# Minibinder variants against a spider peptide-methionine (S)-S-oxide reductase

A phenylalanine on a target strand, contacted by both a strand and the helix of an 87-residue minibinder, marks this site on peptide-methionine (S)-S-oxide reductase from Araneoidea.

Target sequence: MTYWRQAGLSYLKFSAICARHVRAAVKKEFKTDAAQRLPIKQTLWKEGKPLKAGEILTTNARSLFTVVFTPYHAAAIHQSSNMKTATFAMGCFWHPDALFGCQKGVKRTRVGYTGGSLRNPTYRNLGDHTEAIDIDYDPVIISYENLLELFWKNHDPTVPHKRQYRTAIFYRDEEQKALASESKKEKEKVFRNQILTAIEPFNIFYNAEDYHQKYYLQTHHTKLFNSLGIKPKDLVDSTIAAKLNGYVVGENTLEAFHSDSELSSLSPENKAYVEKMIAKGKQAHC

Starting binder: MKKREVYLVELRFRDKDGEPQQRNYLADIQINDDDTVTIRVSQIDDDGNVLVSTSATLGSDATPADIVAKVLELVFKLHIAELEAQA

Here is the predicted structure of the unmutated complex.
Amino acid sequence: MTYWRQAGLSYLKFSAICARHVRAAVKKEFKTDAAQRLPIKQTLWKEGKPLKAGEILTTNARSLFTVVFTPYHAAAIHQSSNMKTATFAMGCFWHPDALFGCQKGVKRTRVGYTGGSLRNPTYRNLGDHTEAIDIDYDPVIISYENLLELFWKNHDPTVPHKRQYRTAIFYRDEEQKALASESKKEKEKVFRNQILTAIEPFNIFYNAEDYHQKYYLQTHHTKLFNSLGIKPKDLVDSTIAAKLNGYVVGENTLEAFHSDSELSSLSPENKAYVEKMIAKGKQAHC
Amino acid sequence: MKKREVYLVELRFRDKDGEPQQRNYLADIQINDDDTVTIRVSQIDDDGNVLVSTSATLGSDATPADIVAKVLELVFKLHIAELEAQA
Repeated sequence: MTYWRQAGLSYLKFSAICARHVRAAVKKEFKTDAAQRLPIKQTLWKEGKPLKAGEILTTNARSLFTVVFTPYHAAAIHQSSNMKTATFAMGCFWHPDALFGCQKGVKRTRVGYTGGSLRNPTYRNLGDHTEAIDIDYDPVIISYENLLELFWKNHDPTVPHKRQYRTAIFYRDEEQKALASESKKEKEKVFRNQILTAIEPFNIFYNAEDYHQKYYLQTHHTKLFNSLGIKPKDLVDSTIAAKLNGYVVGENTLEAFHSDSELSSLSPENKAYVEKMIAKGKQAHC
Repeated sequence: MKKREVYLVELRFRDKDGEPQQRNYLADIQINDDDTVTIRVSQIDDDGNVLVSTSATLGSDATPADIVAKVLELVFKLHIAELEAQA
């Protein structure tokens, strides 16, 4: 039983109480009209100073929770400059992890479960979720339209699948929704059969277990993988792992590999190994 | 993107047994070139690994108060989803 249900609250009533306390605490922390009128572009927060909007206390001193904001200096986690996120489903998520991971402008990938209502899904119990890829990309280098083209070209969107493996685009804003819808309309002119791809709003993404991340790299290319010194838990944050997972199964070209500045630190031995794997062409997937 | 700010958001509460608990989230706030605001909230574990995430976009007229309110809304969306799965 959750602590709010133990306190006699329904989900909806707890959510309404949270929203009310959040708004009251925010109003208290930004208590002047001048603070509320500050242009968003100038700052939510001056660099190096804590934001104080997050401590929520009630007059009855029996606050259900306290929230504290602190500036985060995790350079290794969030040092990338421009970043947007795209979310696609196109069958077993091992393939798109390789396909998208080796594209110039893609910084990180994660595979997981989304599009359903089951909370805290696992590989053995997805409920109504779909296997999906979450792609962090630099929109200056690779566009959402380029990602959509890769999506359409690299699976058959006309084949029915159970919900776990369905074709879907989970849009994160109105621009992605419009571009996804337009791209589907254009592809309907090309495919003989009906395109079954769902276009749905993004909601929550649950990371799949570590052994699913960069699966080809960590399971089929273990000498290369071990030489990188990357722990399985860190694969979702590794640009090098994302790229190598794709190159080792031939999801990009030798020319792309040689010109990829993100891979300049690879040893000559590792470079030669990856070149050999690219030369084999695309490999079997799931 | 015009500007990006990242915050650690600590949610502190007492569980059903009265024991103090904490959850950690990253709030990644980006001001887009069109002045809209993209907010990504991720739950992280003690080692900084992302477990689950969600996002929303606010219009170009969003105030700092609107952004903080949205961040907290997204934090509670993830928190409620986690604890309902344990019930």

That residue is target Phe69. The binder's first strand pairs with the strand carrying it, while the fourth pairs with target Phe205 and Asn207. All structures and outcomes here are computed, not measured, and real binding may differ. Every mutation is in the binder, and each variant is compared with the template, the best design so far.

1. How do arginine 12 to threonine, valine 52 to serine and phenylalanine 76 to isoleucine rate together? Beneficial to predicted binding, and this variant becomes the template. On the first strand, Thr12 keeps the backbone pairing with target Thr66 and adds a side-chain hydrogen bond to it. Ser52, on the fourth strand, still rests against target Tyr206. In the helix, Ile76 keeps target Cys18 and Phe65 but loses Val22 and Val67. The new hydrogen bond may contribute, though no mutation is tested alone.

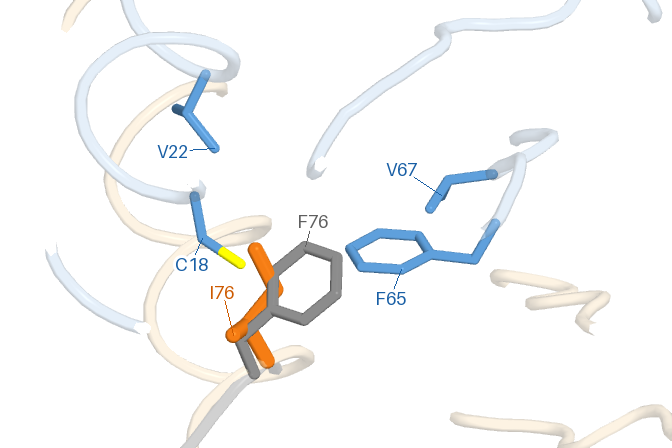
Phenylalanine 76 to isoleucine, with the old side chain gray, the new one orange, and target Cys18, Val22, Phe65 and Val67 blue. Throughout, dashed lines are the polar contacts of just the one model drawn; some don't hold up in repeat predictions, and the text doesn't count them.

2. Which binds more tightly, the template or a variant with lysine 3 to serine, tyrosine 7 to tryptophan and serine 52 to valine? The template is predicted to. Ser3 loses the lysine's hydrogen bonds to the target backbone at Pro39, Ile40 and Gln42. Trp7 reaches target Ile40, Lys41 and Phe69 but gives up the tyrosine's hydrogen bond to the backbone of target Leu44. Val52 still touches target Tyr206. The first strand's lost hydrogen bonds are a plausible cost.

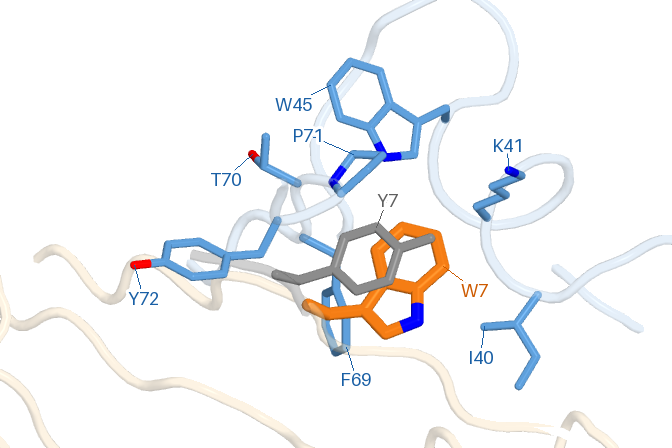
Tyrosine 7 to tryptophan, with target Ile40, Lys41, Trp45 and Phe69.

3. What happens to binding with threonine 63 to asparagine and alanine 65 to isoleucine? It is expected to stay roughly unchanged, so the template stands. Asn63, in the loop before the helix, trades a faint contact with target Ala35 for packing against Gln36. Ile65 keeps target Phe30 and adds Val26 and Lys27, but this wider contact brings no evident benefit.

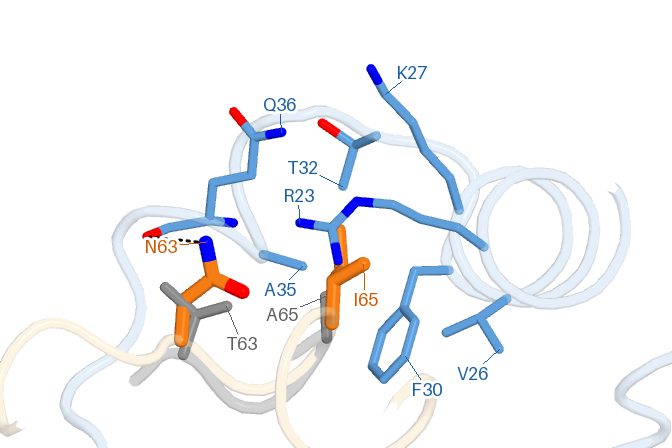
Threonine 63 to asparagine and alanine 65 to isoleucine, with target Val26, Lys27, Phe30 and Gln36.

4. How do leucine 8 to isoleucine and leucine 78 to proline rate? Very harmful, by prediction, and neither is kept. In the template, Leu8 pairs with target Thr70 and touches Tyr72, while Leu78 lies against target Ile204. The variant cannot be placed reliably on the target. Proline lacks the backbone hydrogen a helix needs, making it the likelier cause, though Ile8 may share the blame.

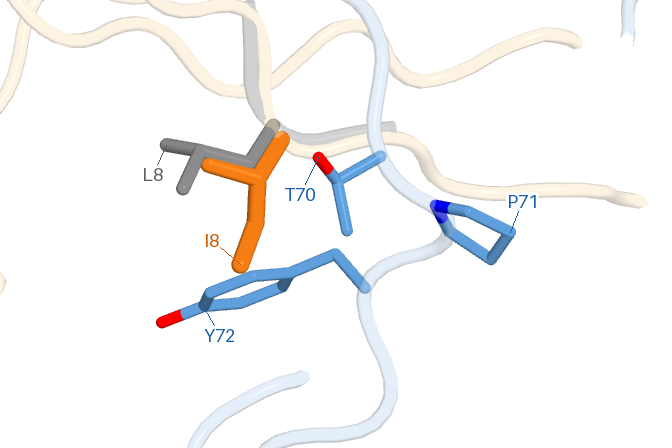
Leucine 8 to isoleucine, laid onto the template's pose, with target Thr70, Pro71 and Tyr72.

5. Does the template or a variant with glutamate 10 to threonine and phenylalanine 13 to tyrosine bind more tightly? Neither; they look equivalent as modelled, and the template stays. Thr10 preserves the backbone bond to target Val68, and Tyr13 sits against target Tyr3 and Phe65 as the phenylalanine does. The added hydroxyl appears to offer little.

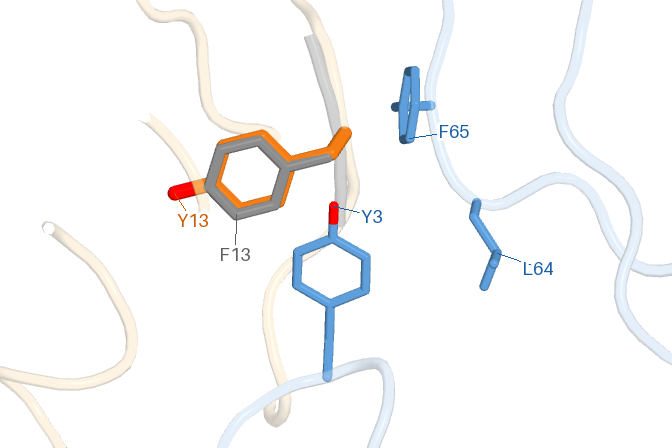
Phenylalanine 13 to tyrosine, with target Tyr3, Leu64 and Phe65.

6. What happens with asparagine 49 to arginine and isoleucine 76 to phenylalanine? Predicted binding improves, and both are carried forward. On the fourth strand, Asn49 only grazes target Lys233, whereas the long, positive Arg49 forms a salt bridge with target Asp210. The restored Phe76 ring keeps target Cys18 and Phe65 and regains Val67. Charge pairing, fuller hydrophobic packing or both could explain the gain.

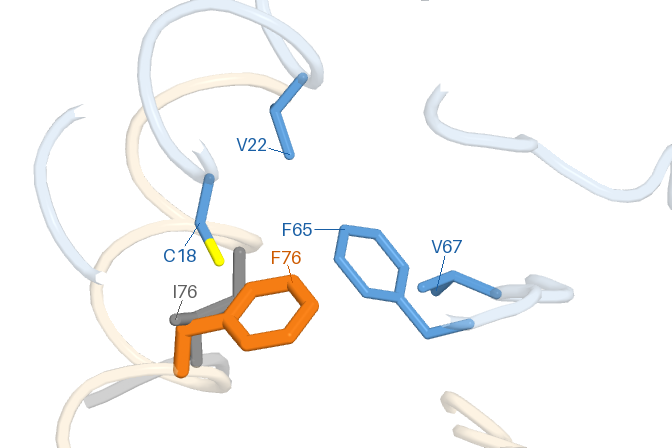
Isoleucine 76 to phenylalanine, with target Cys18, Val22, Phe65 and Val67.

7. How do glutamate 10 to threonine and histidine 79 to phenylalanine rate? Most likely neutral for predicted binding, and the template is unchanged. Thr10 again keeps the backbone bond to target Val68. In the helix, His79 touches and hydrogen-bonds to target Tyr3, while Phe79 leans on target Phe65 instead. The nonpolar contact may offset the lost polar one.

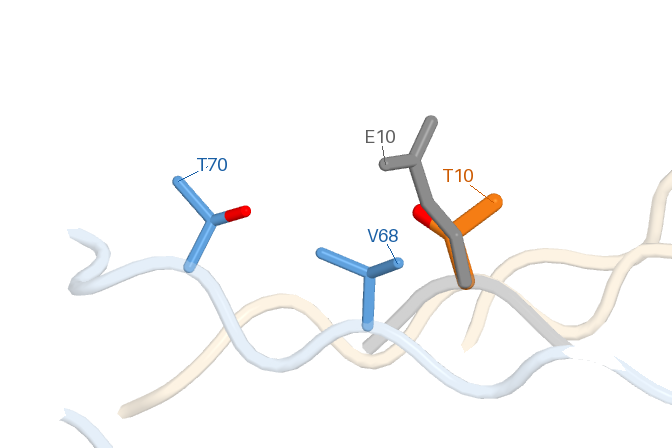
Glutamate 10 to threonine, with target Val68 and Thr70.

8. Which binds more tightly, the template or a variant with arginine 40 to valine, glutamate 84 to arginine and alanine 85 to arginine? The template, by a wide predicted margin. The variant has no dependable placement. In the template, Arg40 on the third strand brushes target Met83 and Thr85, Glu84 forms a salt bridge with target Arg5, and Ala85 touches target Arg119. Arginines at the helix end would probably repel this positive patch, although losing Arg40 may also matter.

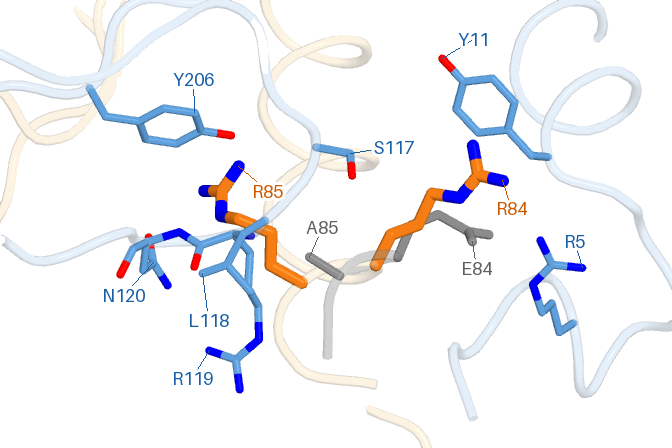
Glutamate 84 to arginine and alanine 85 to arginine, laid onto the template's pose, with target Arg5, Arg119 and Asn120.

9. What happens with glutamate 10 to proline and leucine 78 to aspartate? Computed binding gets weaker, and both are dropped. Pro10 touches target Val68 and retains a backbone bond to it, though proline can only accept such bonds. Asp78 exchanges the leucine's packing against target Ile204 for a salt bridge with Arg119. Binder Phe13 also loses its contact with target Tyr3, and binder His79 its hydrogen bond there. Strand strain or lost hydrophobic packing may outweigh the new charge pair.

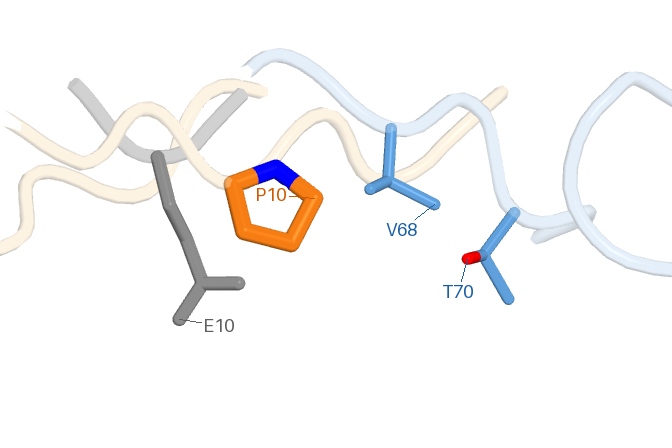
Glutamate 10 to proline, with target Val68 and Thr70.

10. How do glutamate 10 to valine and alanine 69 to glutamate rate? Neutral, the prediction suggests, so neither is adopted. Val10 maintains the pairing with target Val68. In the helix, Ala69 hardly reaches target Val22, while the longer Glu69 lies against target Val22 and Arg23 without forming a salt bridge.

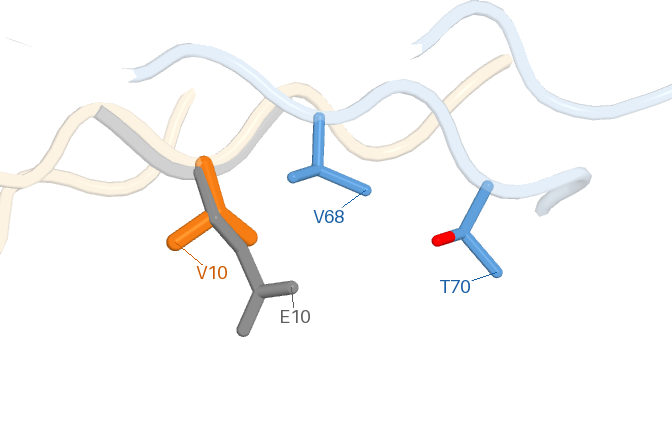
Glutamate 10 to valine, with target Val68 and Thr70.

11. Does the template or a variant with threonine 38 to aspartate and valine 71 to isoleucine bind more tightly? The variant is predicted to, and it becomes the template. On the third strand, Thr38 has no lasting target contact, but Asp38 forms a salt bridge with target Lys84. In the helix, Ile71 meets target Phe69 as the valine does, with an extra carbon. Binder Tyr7 also gains a hydrogen bond to the backbone of target Lys41. Either the charge pair or a snugger fit against the ring could be responsible.

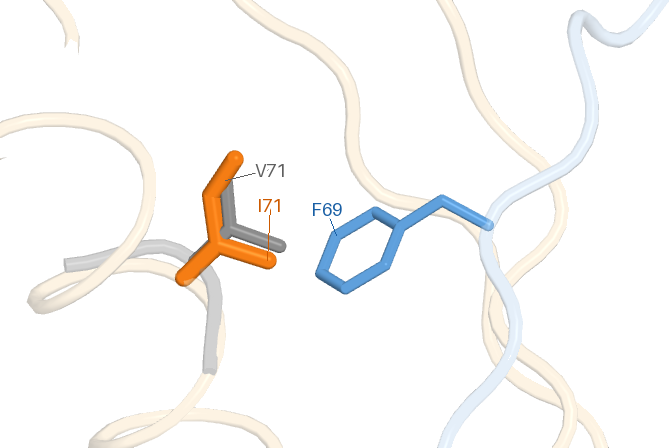
Valine 71 to isoleucine, with target Phe69.

12. What happens with alanine 65 to tyrosine and leucine 83 to isoleucine? Modelled binding is about the same, and the template stays. Ala65 just skims target Val26, whereas Tyr65 covers target Arg23, Val26 and Lys27 and hydrogen-bonds to that arginine's backbone. Ile83 keeps target Tyr3 and Trp4 and adds Thr2. Binder Tyr7 meanwhile loses its bond to target Lys41 and its packing against Ile40 and Phe69, perhaps cancelling the helix's gains.

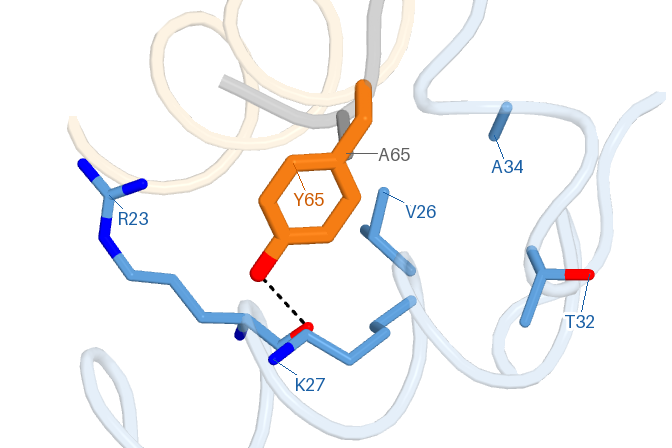
Alanine 65 to tyrosine, with target Arg23, Val26 and Lys27.

13. How do tyrosine 7 to histidine and valine 9 to serine rate? Strongly harmful to predicted binding, and neither is kept. Tyr7 nestles among target Ile40, Lys41, Leu44, Phe69, Thr70 and Pro71, and Val9 also meets target Phe69. Neither replacement holds a steady contact, the binder shifts, and its Val6 no longer pairs with target Tyr72. Smaller, more polar side chains seem poorly suited to this largely hydrophobic patch.

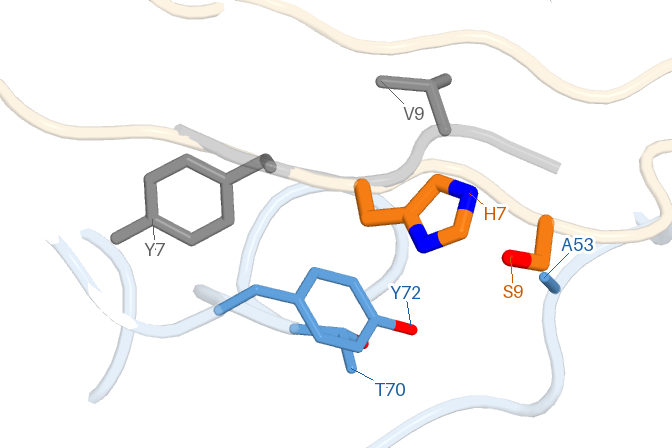
Tyrosine 7 to histidine and valine 9 to serine, with the template laid onto the variant's pose beside target Ala53, Thr70 and Tyr72.

14. Which binds more tightly, the template or a variant with glutamate 10 to methionine and alanine 85 to tryptophan? Neither has a predicted edge, so the template remains. Met10 keeps the backbone bond to target Val68. Ala85 fits against target Arg119 and Asn120, while Trp85 only brushes that arginine, so its bulk apparently goes unused.

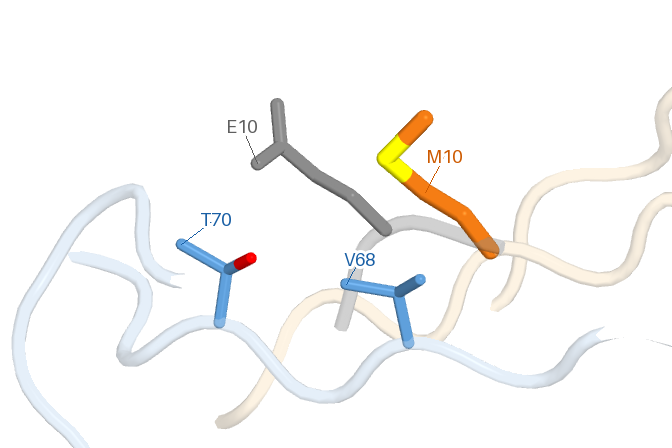
Glutamate 10 to methionine, with target Val68 and Thr70.

15. What happens with lysine 3 to arginine and arginine 40 to leucine? Binding is expected to get much weaker, and both are dropped. In this template, Lys3 scarcely meets target Pro39, but Arg40 hydrogen-bonds to target Thr85 and forms a salt bridge with Asp136, despite the target's nearby Arg108 and Arg110. No convincing complex emerges for the variant. Leucine can make neither polar interaction, so it is more suspect than the conservative change at position 3.

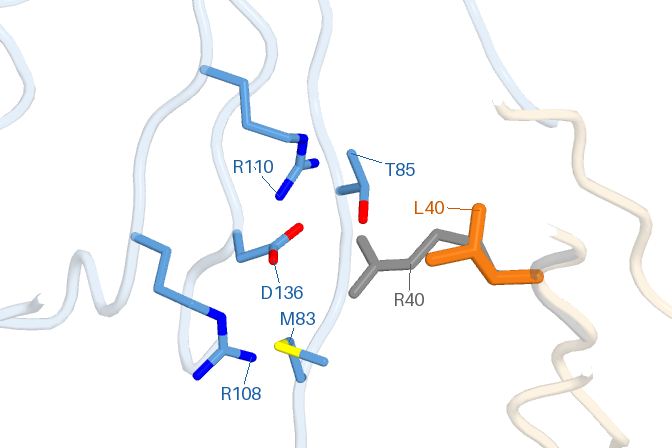
Arginine 40 to leucine, laid onto the template's pose, with target Thr85, Arg108, Arg110 and Asp136.

16. How do arginine 40 to isoleucine and phenylalanine 76 to isoleucine rate? Very harmful, as computed, and the template stands. The variant's position on the target is uncertain. Ile40 cannot reproduce the arginine's bonds to target Thr85 and Asp136, and Ile76 removes a ring seated among target Phe14, Cys18, Phe65 and Val67. Because Ile76 is present in the improved variant 1, losing Arg40 is the likelier main cause.

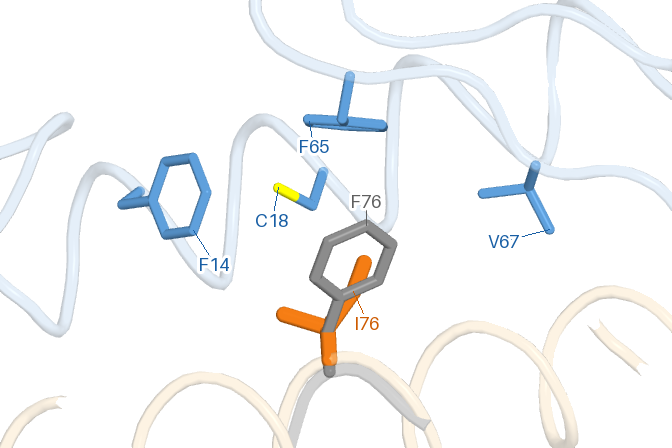
Phenylalanine 76 to isoleucine, laid onto the template's pose, with target Phe14, Cys18, Phe65 and Val67.

The best design overall is variant 11, which is predicted to bind far better than the start and has a confidently modelled interface. It carries arginine 12 to threonine, threonine 38 to aspartate, asparagine 49 to arginine, valine 52 to serine and valine 71 to isoleucine.

Final binder: MKKREVYLVELTFRDKDGEPQQRNYLADIQINDDDTVDIRVSQIDDDGRVLSSTSATLGSDATPADIVAKILELVFKLHIAELEAQA

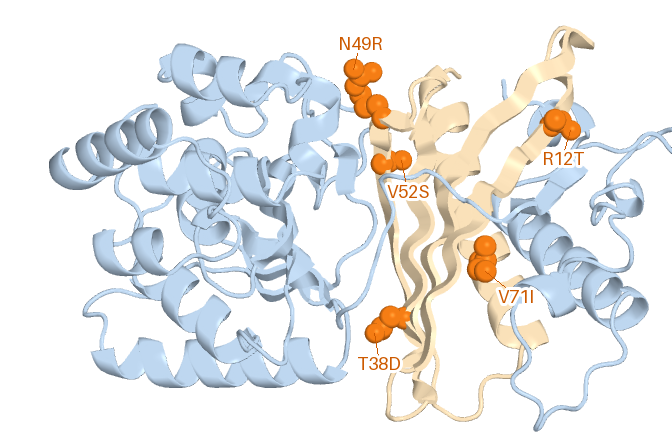
The whole final complex, with the target pale blue, the binder pale orange, and side chains that differ from the start as orange spheres.

For this target, the predictions favor a binder that pairs its first and fourth strands with the target backbone and covers the hydrophobic surface nearby. That means aromatic Tyr7 and aliphatic Val9 and Ile71 around target Phe69, a hydrophobic residue such as Phe76 against target Cys18 and Phe65, and Leu78 against target Ile204.

They also favor complementary polar side chains: Thr12 for target Thr66, Asp38 for target Lys84, Arg49 for target Asp210, and Arg40 for target Thr85 and Asp136. Every variant lacking Arg40 fares far worse, although all these preferences are inferred from mutations made in groups.

Binder position 10 tolerates threonine, valine and methionine, and extra bulk at 65, 69 or 85 brings no evident gain. The predictions argue against proline in the first strand or within the helix, smaller polar residues at 7 and 9, nonpolar residues at 40, and positive charges at 84 and 85 facing target Arg5 and Arg119.